# Shaping an antibody against an MmcQ/YjbR family protein

The target is an MmcQ/YjbR family DNA-binding protein from an unclassified Mucilaginibacter, possibly a single domain of it. The site is mostly helical, with both hydrophobic and charged side chains.

Target sequence: MDTVRQIAFSFGDVEETDHFHLRALKANKKIFTTLWQQEQRIMVKLSPTDQSLFHPYDPTIFFPVPNKWGLQGCTFVDLTKVRKDMLRDVIFLAHERAFLKKEK

The binder is an antibody Fv, starting from: VH: EVQLVQSGAEVKKPGESLKISCKGSGYTFNVILVHWVRQAPGQRLEWMGSIRIEYGEAAYNQKFKDRFVFSLDTSVSTAYLQISSLKAEDTAVYYCARQGLGSRFYWGQGTTVTVSS VL: DIQMTQSPSSVSASVGDRVTITCSASQGIDQVLNWYQQKPGKAPKLLIYHANRLQSGVPSRFSGSGSGTDFTLTISSLQPEDFATYYCQYYFLRYATFGGGTKLEIK

A model of the two together, with the target as the first chain:
Amino acid sequence: MDTVRQIAFSFGDVEETDHFHLRALKANKKIFTTLWQQEQRIMVKLSPTDQSLFHPYDPTIFFPVPNKWGLQGCTFVDLTKVRKDMLRDVIFLAHERAFLKKEK
Amino acid sequence: EVQLVQSGAEVKKPGESLKISCKGSGYTFNVILVHWVRQAPGQRLEWMGSIRIEYGEAAYNQKFKDRFVFSLDTSVSTAYLQISSLKAEDTAVYYCARQGLGSRFYWGQGTTVTVSS
Amino acid sequence: DIQMTQSPSSVSASVGDRVTITCSASQGIDQVLNWYQQKPGKAPKLLIYHANRLQSGVPSRFSGSGSGTDFTLTISSLQPEDFATYYCQYYFLRYATFGGGTKLEIK
């Protein structure tokens, strides 16, 4: 989990907050990552397009949340298997998305 | 296999403009960004900037914020570099490189641009 | 801005020699560094990614090492086809920086 925080905070304008029973990372007033300590994974809020890039690359590492949020792009990342460079990529894309305008 | 095909060589006069294309051929490929890289004759590789595939948002190296415009037509899997008000020092080979997952870059063959009077 | 300093700028070597090329970053970049080979008139060819991972189809005589600020490309036994210019590249999504290049010439 400390690696996830180090990566996310390096992108700037990030705060950590509570989200139900989880810790979450927030940018531009939007949660973009939740920390699943017991499961050793994170959830990242990706677009469906970006999810479609990561999921087929390795579905054991990157897989949709198993509900309507997964259909909208919310993606689990297995921290026990993921390489640091791909972890950085997926966190960056979730962080980037927090700054996109709603109207488009 | 990912293939990138750039438009052909250009010979131009100072003051003219041009538009280089970079087309992904054959299928959708796993890319996040397209980068543009310049190499003047006998010189090092020089990063010009990149454009985000999904949103069309460009980031430019400060040296290239003027006269150089990146754009996309995602319907035909093509990225473009437009150079206006060409100068002799714009003579170079211009490469597109698509950035995929996990530090992987896929390069086009390059487009040679010659600007002479 | 991260600066990449590559040395030497050129090296002369014979077939069979061991060659080492270095690249230094102006600040820590973990292992976010690629190595390329470029021959005249050709696009750069990726050799090593993530500092030390060999790209598919690249001969095993090529290896990379380093983390943080100092990185090394090694060719363990130089072959005739290895005479080219070599570049290191730092990248971060949206941004990239190349080293100045190292020209490897036949002695």

Heavy and light chain residues carry the prefixes H: and L:, and target residues carry none. Numbering is sequential along each chain. All structures and binding effects here are a model's predictions, not measurements. Each trial mutates the best design so far, called the parent.

## The third loops and their neighbours

Trial 1. H:Leu101 in CDR-H3 rests against Phe54, Tyr57 and Met86, while L:Val32 in CDR-L1 grazes Arg88. What follows from H:Leu101 to Tyr with L:Val32 to Phe?

Result: The variant is far less likely to bind, by the model, which cannot place it reliably. Either new ring may be too bulky for its space.

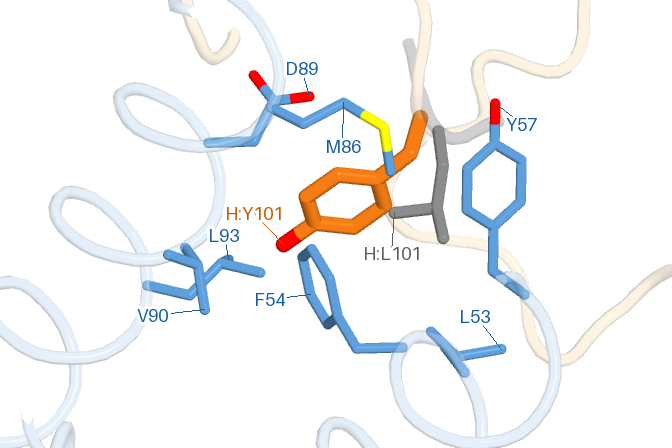
H:Leu101 to Tyr, laid onto the parent's pose near Phe54, Tyr57 and Met86, with the old side chain gray, the new one orange and target residues blue. Dashes in these pictures mark polar contacts in a single prediction; a bond that most other predictions lack is treated as absent in the text.

Trial 2. L:Phe92 in CDR-L3 lies against Phe11 and Arg88. How does L:Phe92 to His fare?

Result: It is predicted to be harmless, with no gain, and the parent stays. Histidine only brushes those residues. L:Leu93 reaches the target's Leu93 while H:Arg52 loses its packing against Glu96, so gains and losses may cancel.

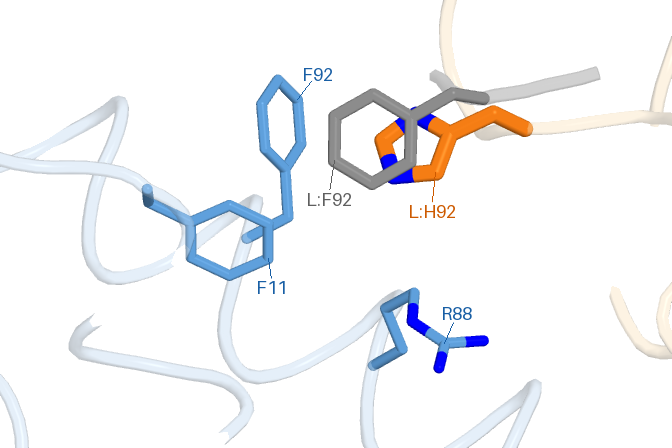
L:Phe92 to His beside the target's Phe11, Arg88 and Phe92.

Trial 3. H:Ile32 in CDR-H1 touches Leu93. H:Glu54 in CDR-H2 hydrogen-bonds to Ser47, touches Thr49 and sits near the like-charged Asp50. What about H:Ile32 to Val with H:Glu54 to Leu?

Result: The pair is expected to hurt badly, and no dependable complex emerges. Valine has less reach and leucine's side chain cannot hydrogen-bond, so either could be responsible.

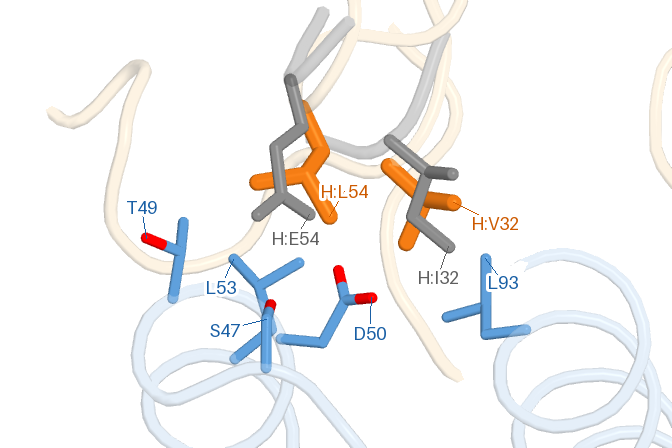
H:Glu54 to Leu and H:Ile32 to Val, with Ser47, Thr49, Asp50 and Leu93.

Trial 4. H:Leu33 in CDR-H1 has no lasting target contact, H:Leu101 meets Phe54, Tyr57 and Met86, and L:Phe92 meets Phe11 and Arg88. What do H:Leu33 to Phe, H:Leu101 to Ile and L:Phe92 to His do together?

Result: This design is expected to be a stronger binder and becomes the parent. H:Ile101 adds Leu53 to its contacts, and L:His92 lies against Arg88 and the target's Phe92. H:Phe33 stays off the target, but H:Ile32 gains Leu53 and Phe54, and L:Leu93 gains Leu93. Fuller hydrophobic packing is a plausible cause. Histidine alone was neutral, which points toward the heavy chain mutations without separating them.

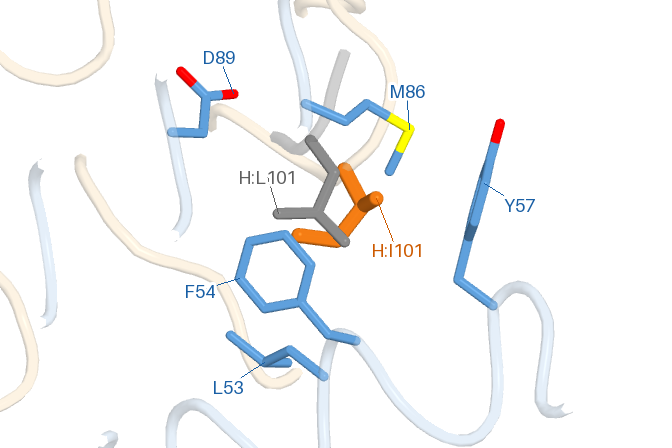
H:Leu101 to Ile among Leu53, Phe54, Tyr57 and Met86.

## CDR-H2 and the surrounding loops

Trial 5. H:Glu54 bonds to Ser47, H:Ile101 covers Leu53, Phe54, Tyr57 and Met86, and L:Asp30 in CDR-L1 forms salt bridges with Lys84 and Arg88. How does the model judge H:Glu54 to Ser, H:Ile101 to Asn and L:Asp30 to Glu?

Result: The combination is predicted to be very harmful, leaving the binding position uncertain. A polar amide on a hydrophobic patch is a natural suspect, though the mutations are not tested apart here.

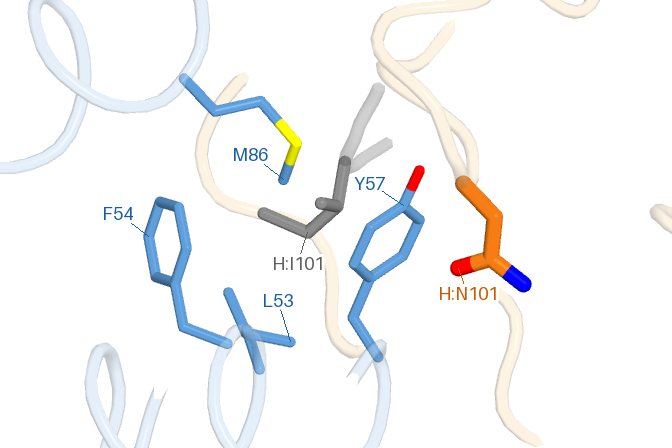
H:Ile101 to Asn, laid onto the parent's pose by Leu53, Phe54, Tyr57 and Met86.

Trial 6. H:Glu54 touches Ser47 and Thr49, close to Asp50. What does H:Glu54 to Ser do alone?

Result: It is expected to hurt. Serine hydrogen-bonds to Asp50 but gives up Ser47 and Thr49, and H:Ile32 loses Leu53. Removing the like charge apparently does not repay what glutamate provides. The larger drop in trial 5 suggests that its other mutations added harm.

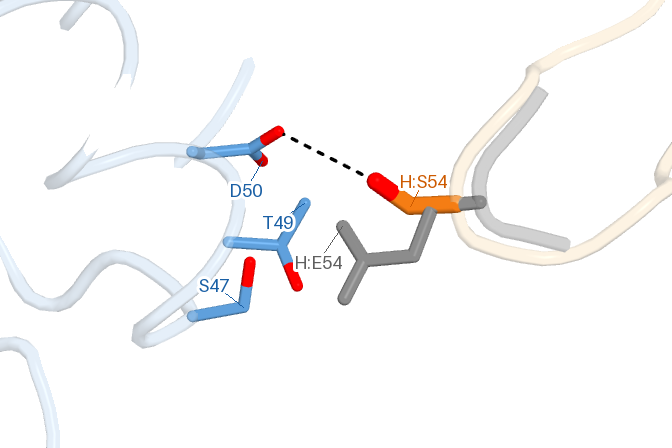
H:Glu54 to Ser near Ser47, Thr49 and Asp50.

Trial 7. H:Val31 in CDR-H1 skims Leu53, and H:Glu57 in CDR-H2 sits near Glu96. What comes of H:Val31 to Ala with H:Glu57 to Thr?

Result: The variant is more likely to bind, by the model, and is carried forward as the parent. Alanine still skims Leu53, and threonine makes no lasting contact. Relief of repulsion from Glu96 is the likeliest reason, although neither mutation is isolated.

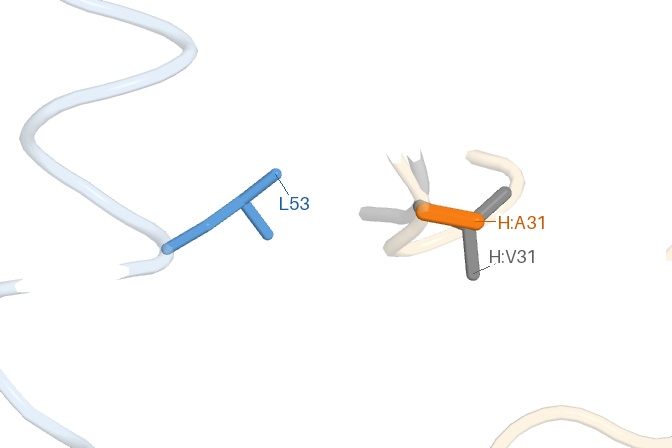
H:Val31 to Ala beside Leu53.

Trial 8. H:Phe33 grazes the target's Phe92. H:Tyr55 in CDR-H2 lies against Glu96 and Leu100 and hydrogen-bonds to Arg97, while H:Ile101 covers Leu53, Phe54 and Tyr57. What happens with H:Phe33 to Asn, H:Tyr55 to Phe and H:Ile101 to Leu?

Result: A much weaker binder is expected. H:Asn33 makes no lasting contact, H:Phe55 keeps only Leu100, and packing is lost between H:Arg52 and Glu96 and between L:His92 and Arg88. H:Leu101 retains the patch and adds Met86, so suspicion falls more on the other mutations.

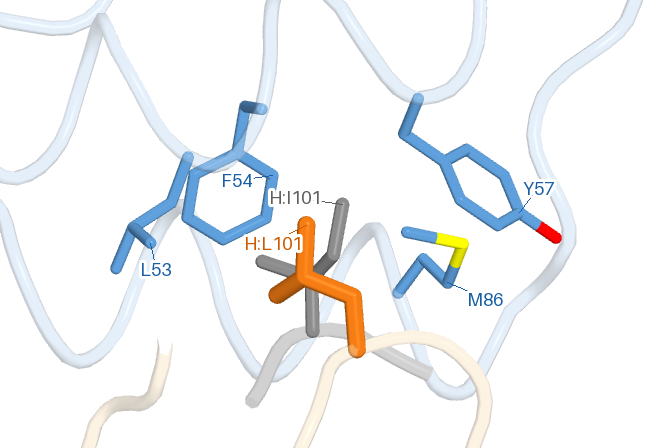
H:Ile101 to Leu with Leu53, Phe54, Tyr57 and Met86.

Trial 9. H:Arg52 in CDR-H2 forms salt bridges with Asp50 and Glu96, H:Tyr55 meets Glu96, Arg97 and Leu100, and L:His92 hydrogen-bonds to Arg88 and lies against it. How do H:Arg52 to Lys, H:Tyr55 to His and L:His92 to Asp fare?

Result: Together they are predicted to be harmful. Lysine keeps the salt bridges but not the packing against Glu96, H:His55 holds only Leu100, and L:Asp92 fails to engage Arg88 despite its opposite charge. Suitable charges apparently cannot replace close fit.

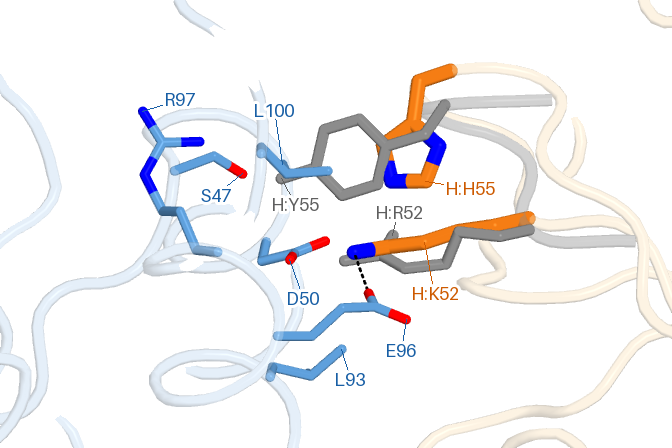
H:Arg52 to Lys and H:Tyr55 to His, with Asp50, Glu96, Arg97 and Leu100.

## The charged rim and CDR-H3

Trial 10. L:Asp30 forms a salt bridge with Lys84, while L:Arg53 in CDR-L2 sits near the like-charged Arg83. What is the effect of L:Asp30 to Arg with L:Arg53 to Tyr?

Result: The model makes this variant less likely to bind. L:Arg30 faces Lys84 with the same charge, L:Tyr53 only grazes Arg83, and L:Leu93 trades Asp89 for Phe11. The new repulsion probably outweighs any relief near Arg83.

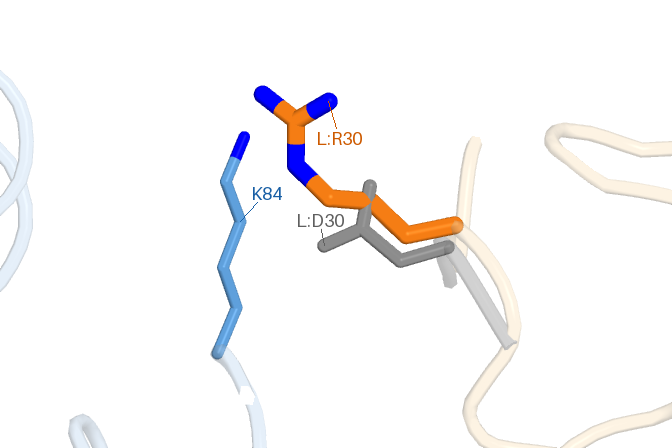
L:Asp30 to Arg next to Lys84.

Trial 11. H:Glu54 contacts Ser47 and Thr49, with Asp50 nearby. What does reversing its charge, H:Glu54 to Arg, do?

Result: It is expected to hurt greatly. Arginine keeps the Ser47 bond and Thr49 contact, but approaches the positive Arg97 and forms no salt bridge with Asp50. H:Ile32 loses Phe54, and H:Arg52 loses its packing against Glu96. The added positive charge may unsettle this region.

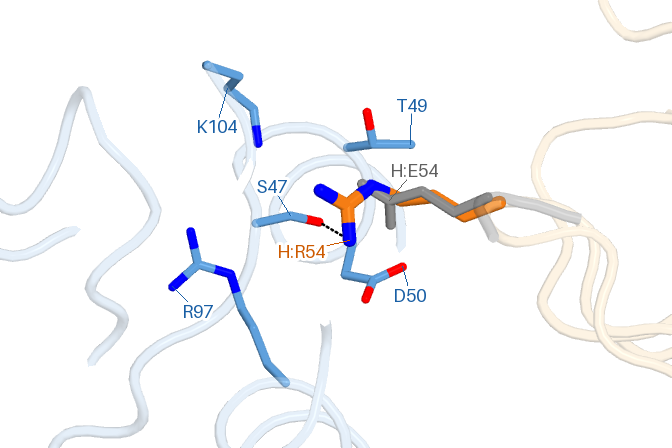
H:Glu54 to Arg with Ser47, Thr49, Asp50 and Arg97.

Trial 12. H:Ser103 in CDR-H3 bonded to Asp85 in the starting design but has no lasting contact in this parent. What about H:Ser103 to Gly?

Result: The mutation is predicted to be helpful, and this variant becomes the parent. Glycine makes no lasting contact either, but the backbone of H:Gly102 now hydrogen-bonds to Arg83. L:Leu93 trades Asp89 for Arg88, and L:Asp30 lets go of Lys84. Glycine's backbone freedom probably lets the loop settle better.

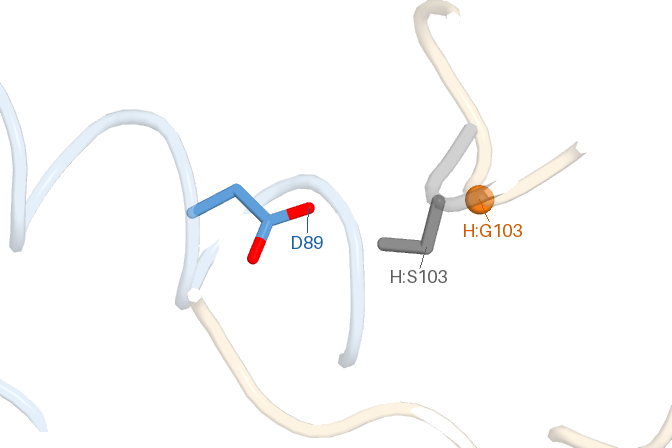
H:Ser103 to Gly near Asp89.

Trial 13. H:Ile32 now touches Phe54 and Leu93, and H:Glu54 bonds to Ser47 near Asp50. What follows from H:Ile32 to Leu with H:Glu54 to Arg?

Result: This is expected to be a far weaker binder. H:Leu32 keeps only Leu93, and H:Arg54 merely brushes Ser47, Thr49 and Asp50. H:Asn30 gains Leu53, while H:Arg52 loses its packing against Glu96. Both mutated positions seem to fit less closely.

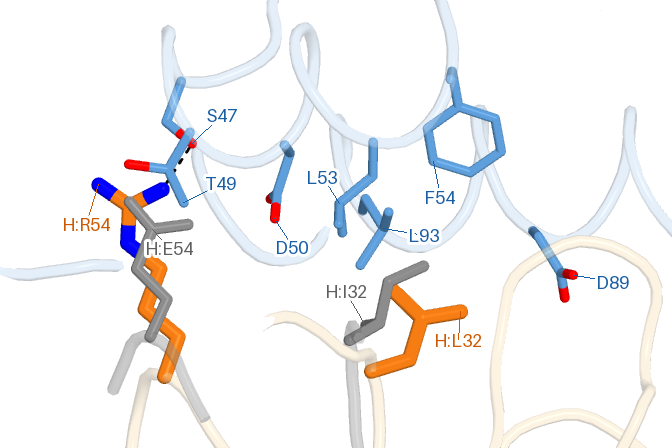
H:Glu54 to Arg and H:Ile32 to Leu, with Ser47, Asp50, Phe54 and Leu93.

Trial 14. With H:Glu54 still bonded to Ser47, how does H:Glu54 to Arg fare alone on this parent?

Result: It is predicted to be harmful, though less so than the pair, suggesting that H:Leu32 added damage. The Ser47 bond survives, and H:Arg52 again loses its packing against Glu96. That hydrogen bond therefore cannot explain the preference for glutamate. Its negative charge may balance nearby arginines, something leucine, serine and arginine cannot do.

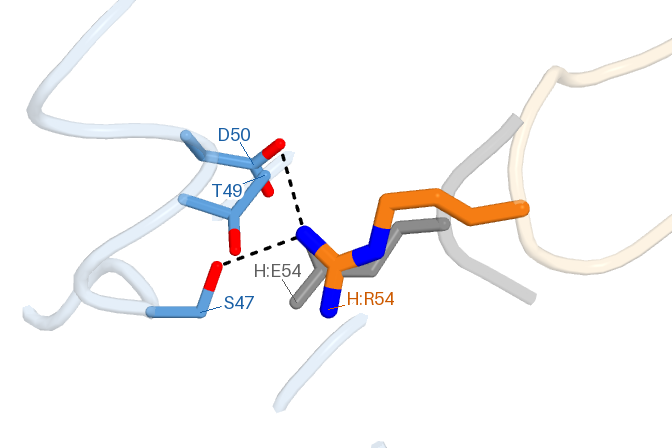
H:Glu54 to Arg beside Ser47, Thr49 and Asp50.

## Packing in the flanking loops

Trial 15. H:Ile32 meets Phe54 and Leu93, L:Val32 rests on Asp85, and L:Asn52 in CDR-L2 has no lasting contact. What do H:Ile32 to Leu, L:Val32 to Gly and L:Asn52 to Asp bring?

Result: The set is expected to hurt. H:Leu32 swaps Leu93 for Leu53, and neither L:Gly32 nor L:Asp52 engages the target. H:Ile101 gains Met86, L:Asp30 regains Lys84 and L:Leu93 regains Asp89, but these apparently do not offset the lost packing.

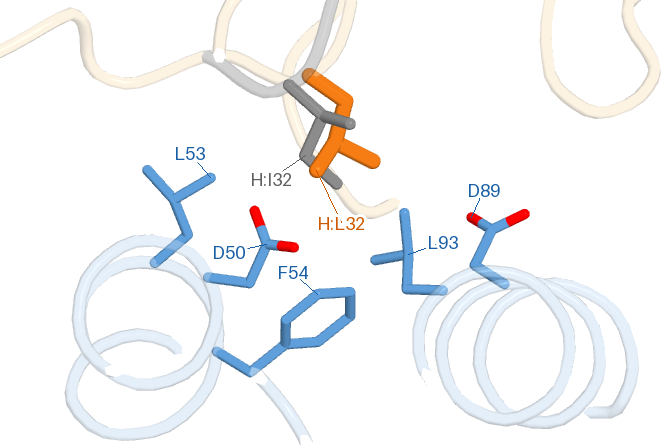
H:Ile32 to Leu among Leu53, Phe54 and Leu93.

Trial 16. H:Tyr55 lies against Glu96 and Leu100, and L:Leu93 in CDR-L3 against Phe11, Arg88 and Phe92. What happens with H:Tyr55 to Leu and L:Leu93 to Gly?

Result: Binding is less likely, by the model. H:Leu55 preserves tyrosine's contacts, whereas L:Gly93 only grazes Asp89. Uncovering the target's aromatic rings is the probable cost.

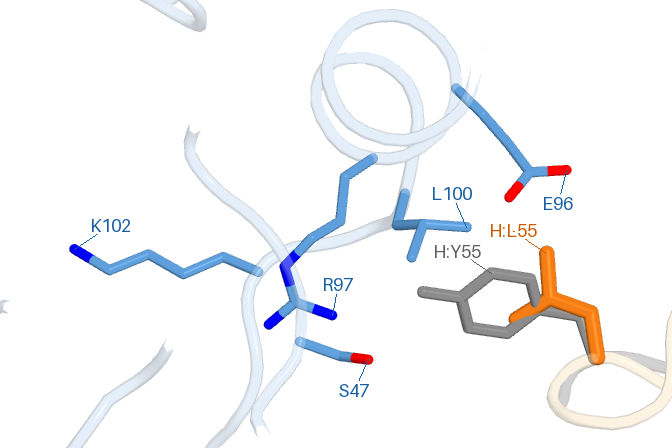
H:Tyr55 to Leu near Glu96, Arg97 and Leu100.

Trial 17. H:Ile53 in CDR-H2 has no lasting contact, and H:Tyr55 meets Glu96 and Leu100. How does H:Ile53 to Thr with H:Tyr55 to Leu compare?

Result: The pair is predicted to be harmless but no improvement, so the parent stays. Threonine remains off the target, and leucine again holds Glu96 and Leu100. A ring seems unnecessary here, which further implicates L:Gly93 in trial 16.

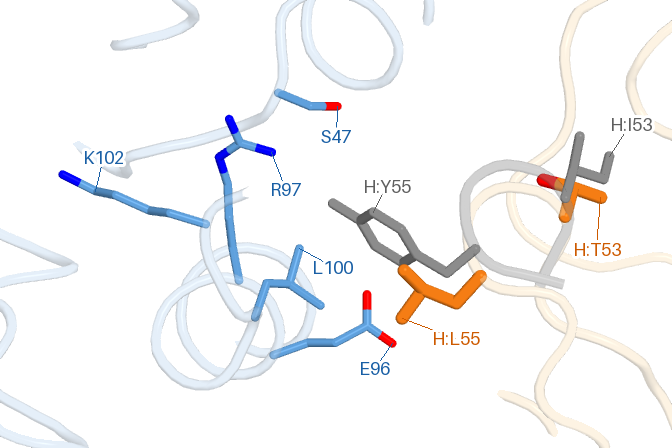
H:Tyr55 to Leu and H:Ile53 to Thr, with Glu96, Arg97 and Leu100.

Trial 18. L:Val32 rests on Asp85, L:Arg53 sits near Arg83, and L:Tyr91 in CDR-L3 hydrogen-bonds to Asp85 and Asp89. What comes of L:Val32 to Ala, L:Arg53 to Asp and L:Tyr91 to Phe?

Result: About equal binding is expected, and the parent is kept. Alanine grazes Asp85 and Arg88, and L:Asp53 makes no lasting contact. L:Phe91 loses the aspartate hydrogen bonds but still lies against Asp85, and its backbone bonds to Arg88. L:Asp30 regains Lys84 and H:Ile32 gains Leu53, while L:Leu93 loses Arg88 and Phe92. These exchanges may balance out.

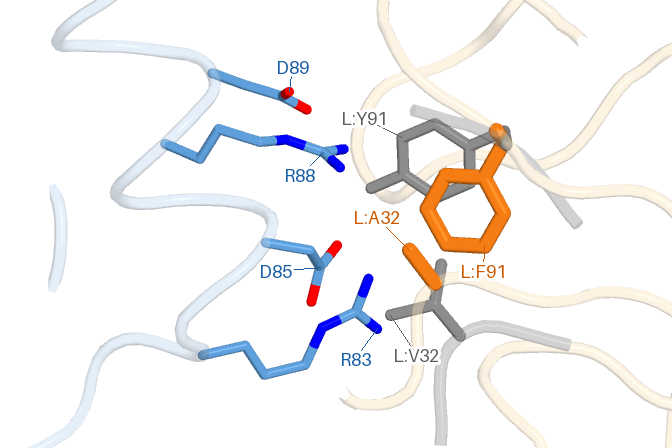
L:Tyr91 to Phe and L:Val32 to Ala, with Asp85, Arg88 and Asp89.

## The whole interface

The best design comes from trial 12. It carries H:Val31 to Ala, H:Leu33 to Phe, H:Glu57 to Thr, H:Leu101 to Ile, H:Ser103 to Gly and L:Phe92 to His. Its interface is modelled with confidence, and it is expected to be a far stronger binder than the start.

Final sequence: VH: EVQLVQSGAEVKKPGESLKISCKGSGYTFNAIFVHWVRQAPGQRLEWMGSIRIEYGTAAYNQKFKDRFVFSLDTSVSTAYLQISSLKAEDTAVYYCARQGIGGRFYWGQGTTVTVSS VL: DIQMTQSPSSVSASVGDRVTITCSASQGIDQVLNWYQQKPGKAPKLLIYHANRLQSGVPSRFSGSGSGTDFTLTISSLQPEDFATYYCQYYHLRYATFGGGTKLEIK

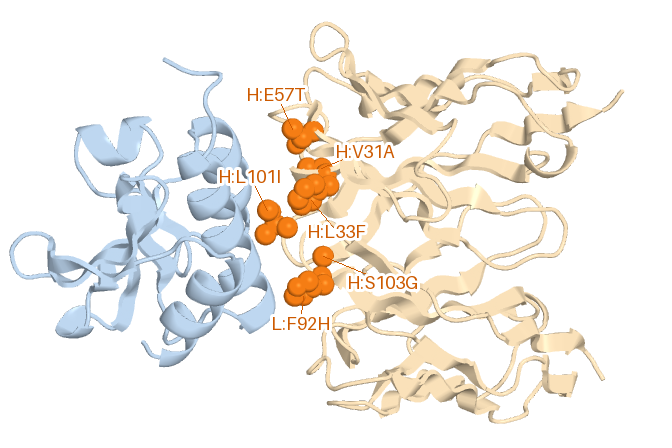
The final complex, target pale blue and binder pale orange, with side chains that differ from the start as orange spheres.

The predictions favor aliphatic side chains on the target's hydrophobic surfaces: H:Ile101 on Leu53, Phe54 and Tyr57, H:Ile32 on Phe54 and Leu93, and L:Leu93 on Phe11 and Phe92. At H:55, tyrosine or leucine can cover Glu96 and Leu100.

Around that core, they favor H:Arg52 bridging Asp50 and Glu96, glutamate at H:54, and probably an uncharged residue at H:57. Glycine at H:103 appears to let the CDR-H3 backbone reach Arg83. L:His92 lies against Arg88 and L:Tyr91 bonds to Asp85 and Asp89, though phenylalanine appears tolerable at either position.

The clearest things to avoid are arginine and serine at H:54. On weaker evidence from combined mutations, the predictions also disfavor tyrosine or asparagine at H:101, replacing H:Ile32, glycine at L:93, and a positive charge at L:30 facing Lys84.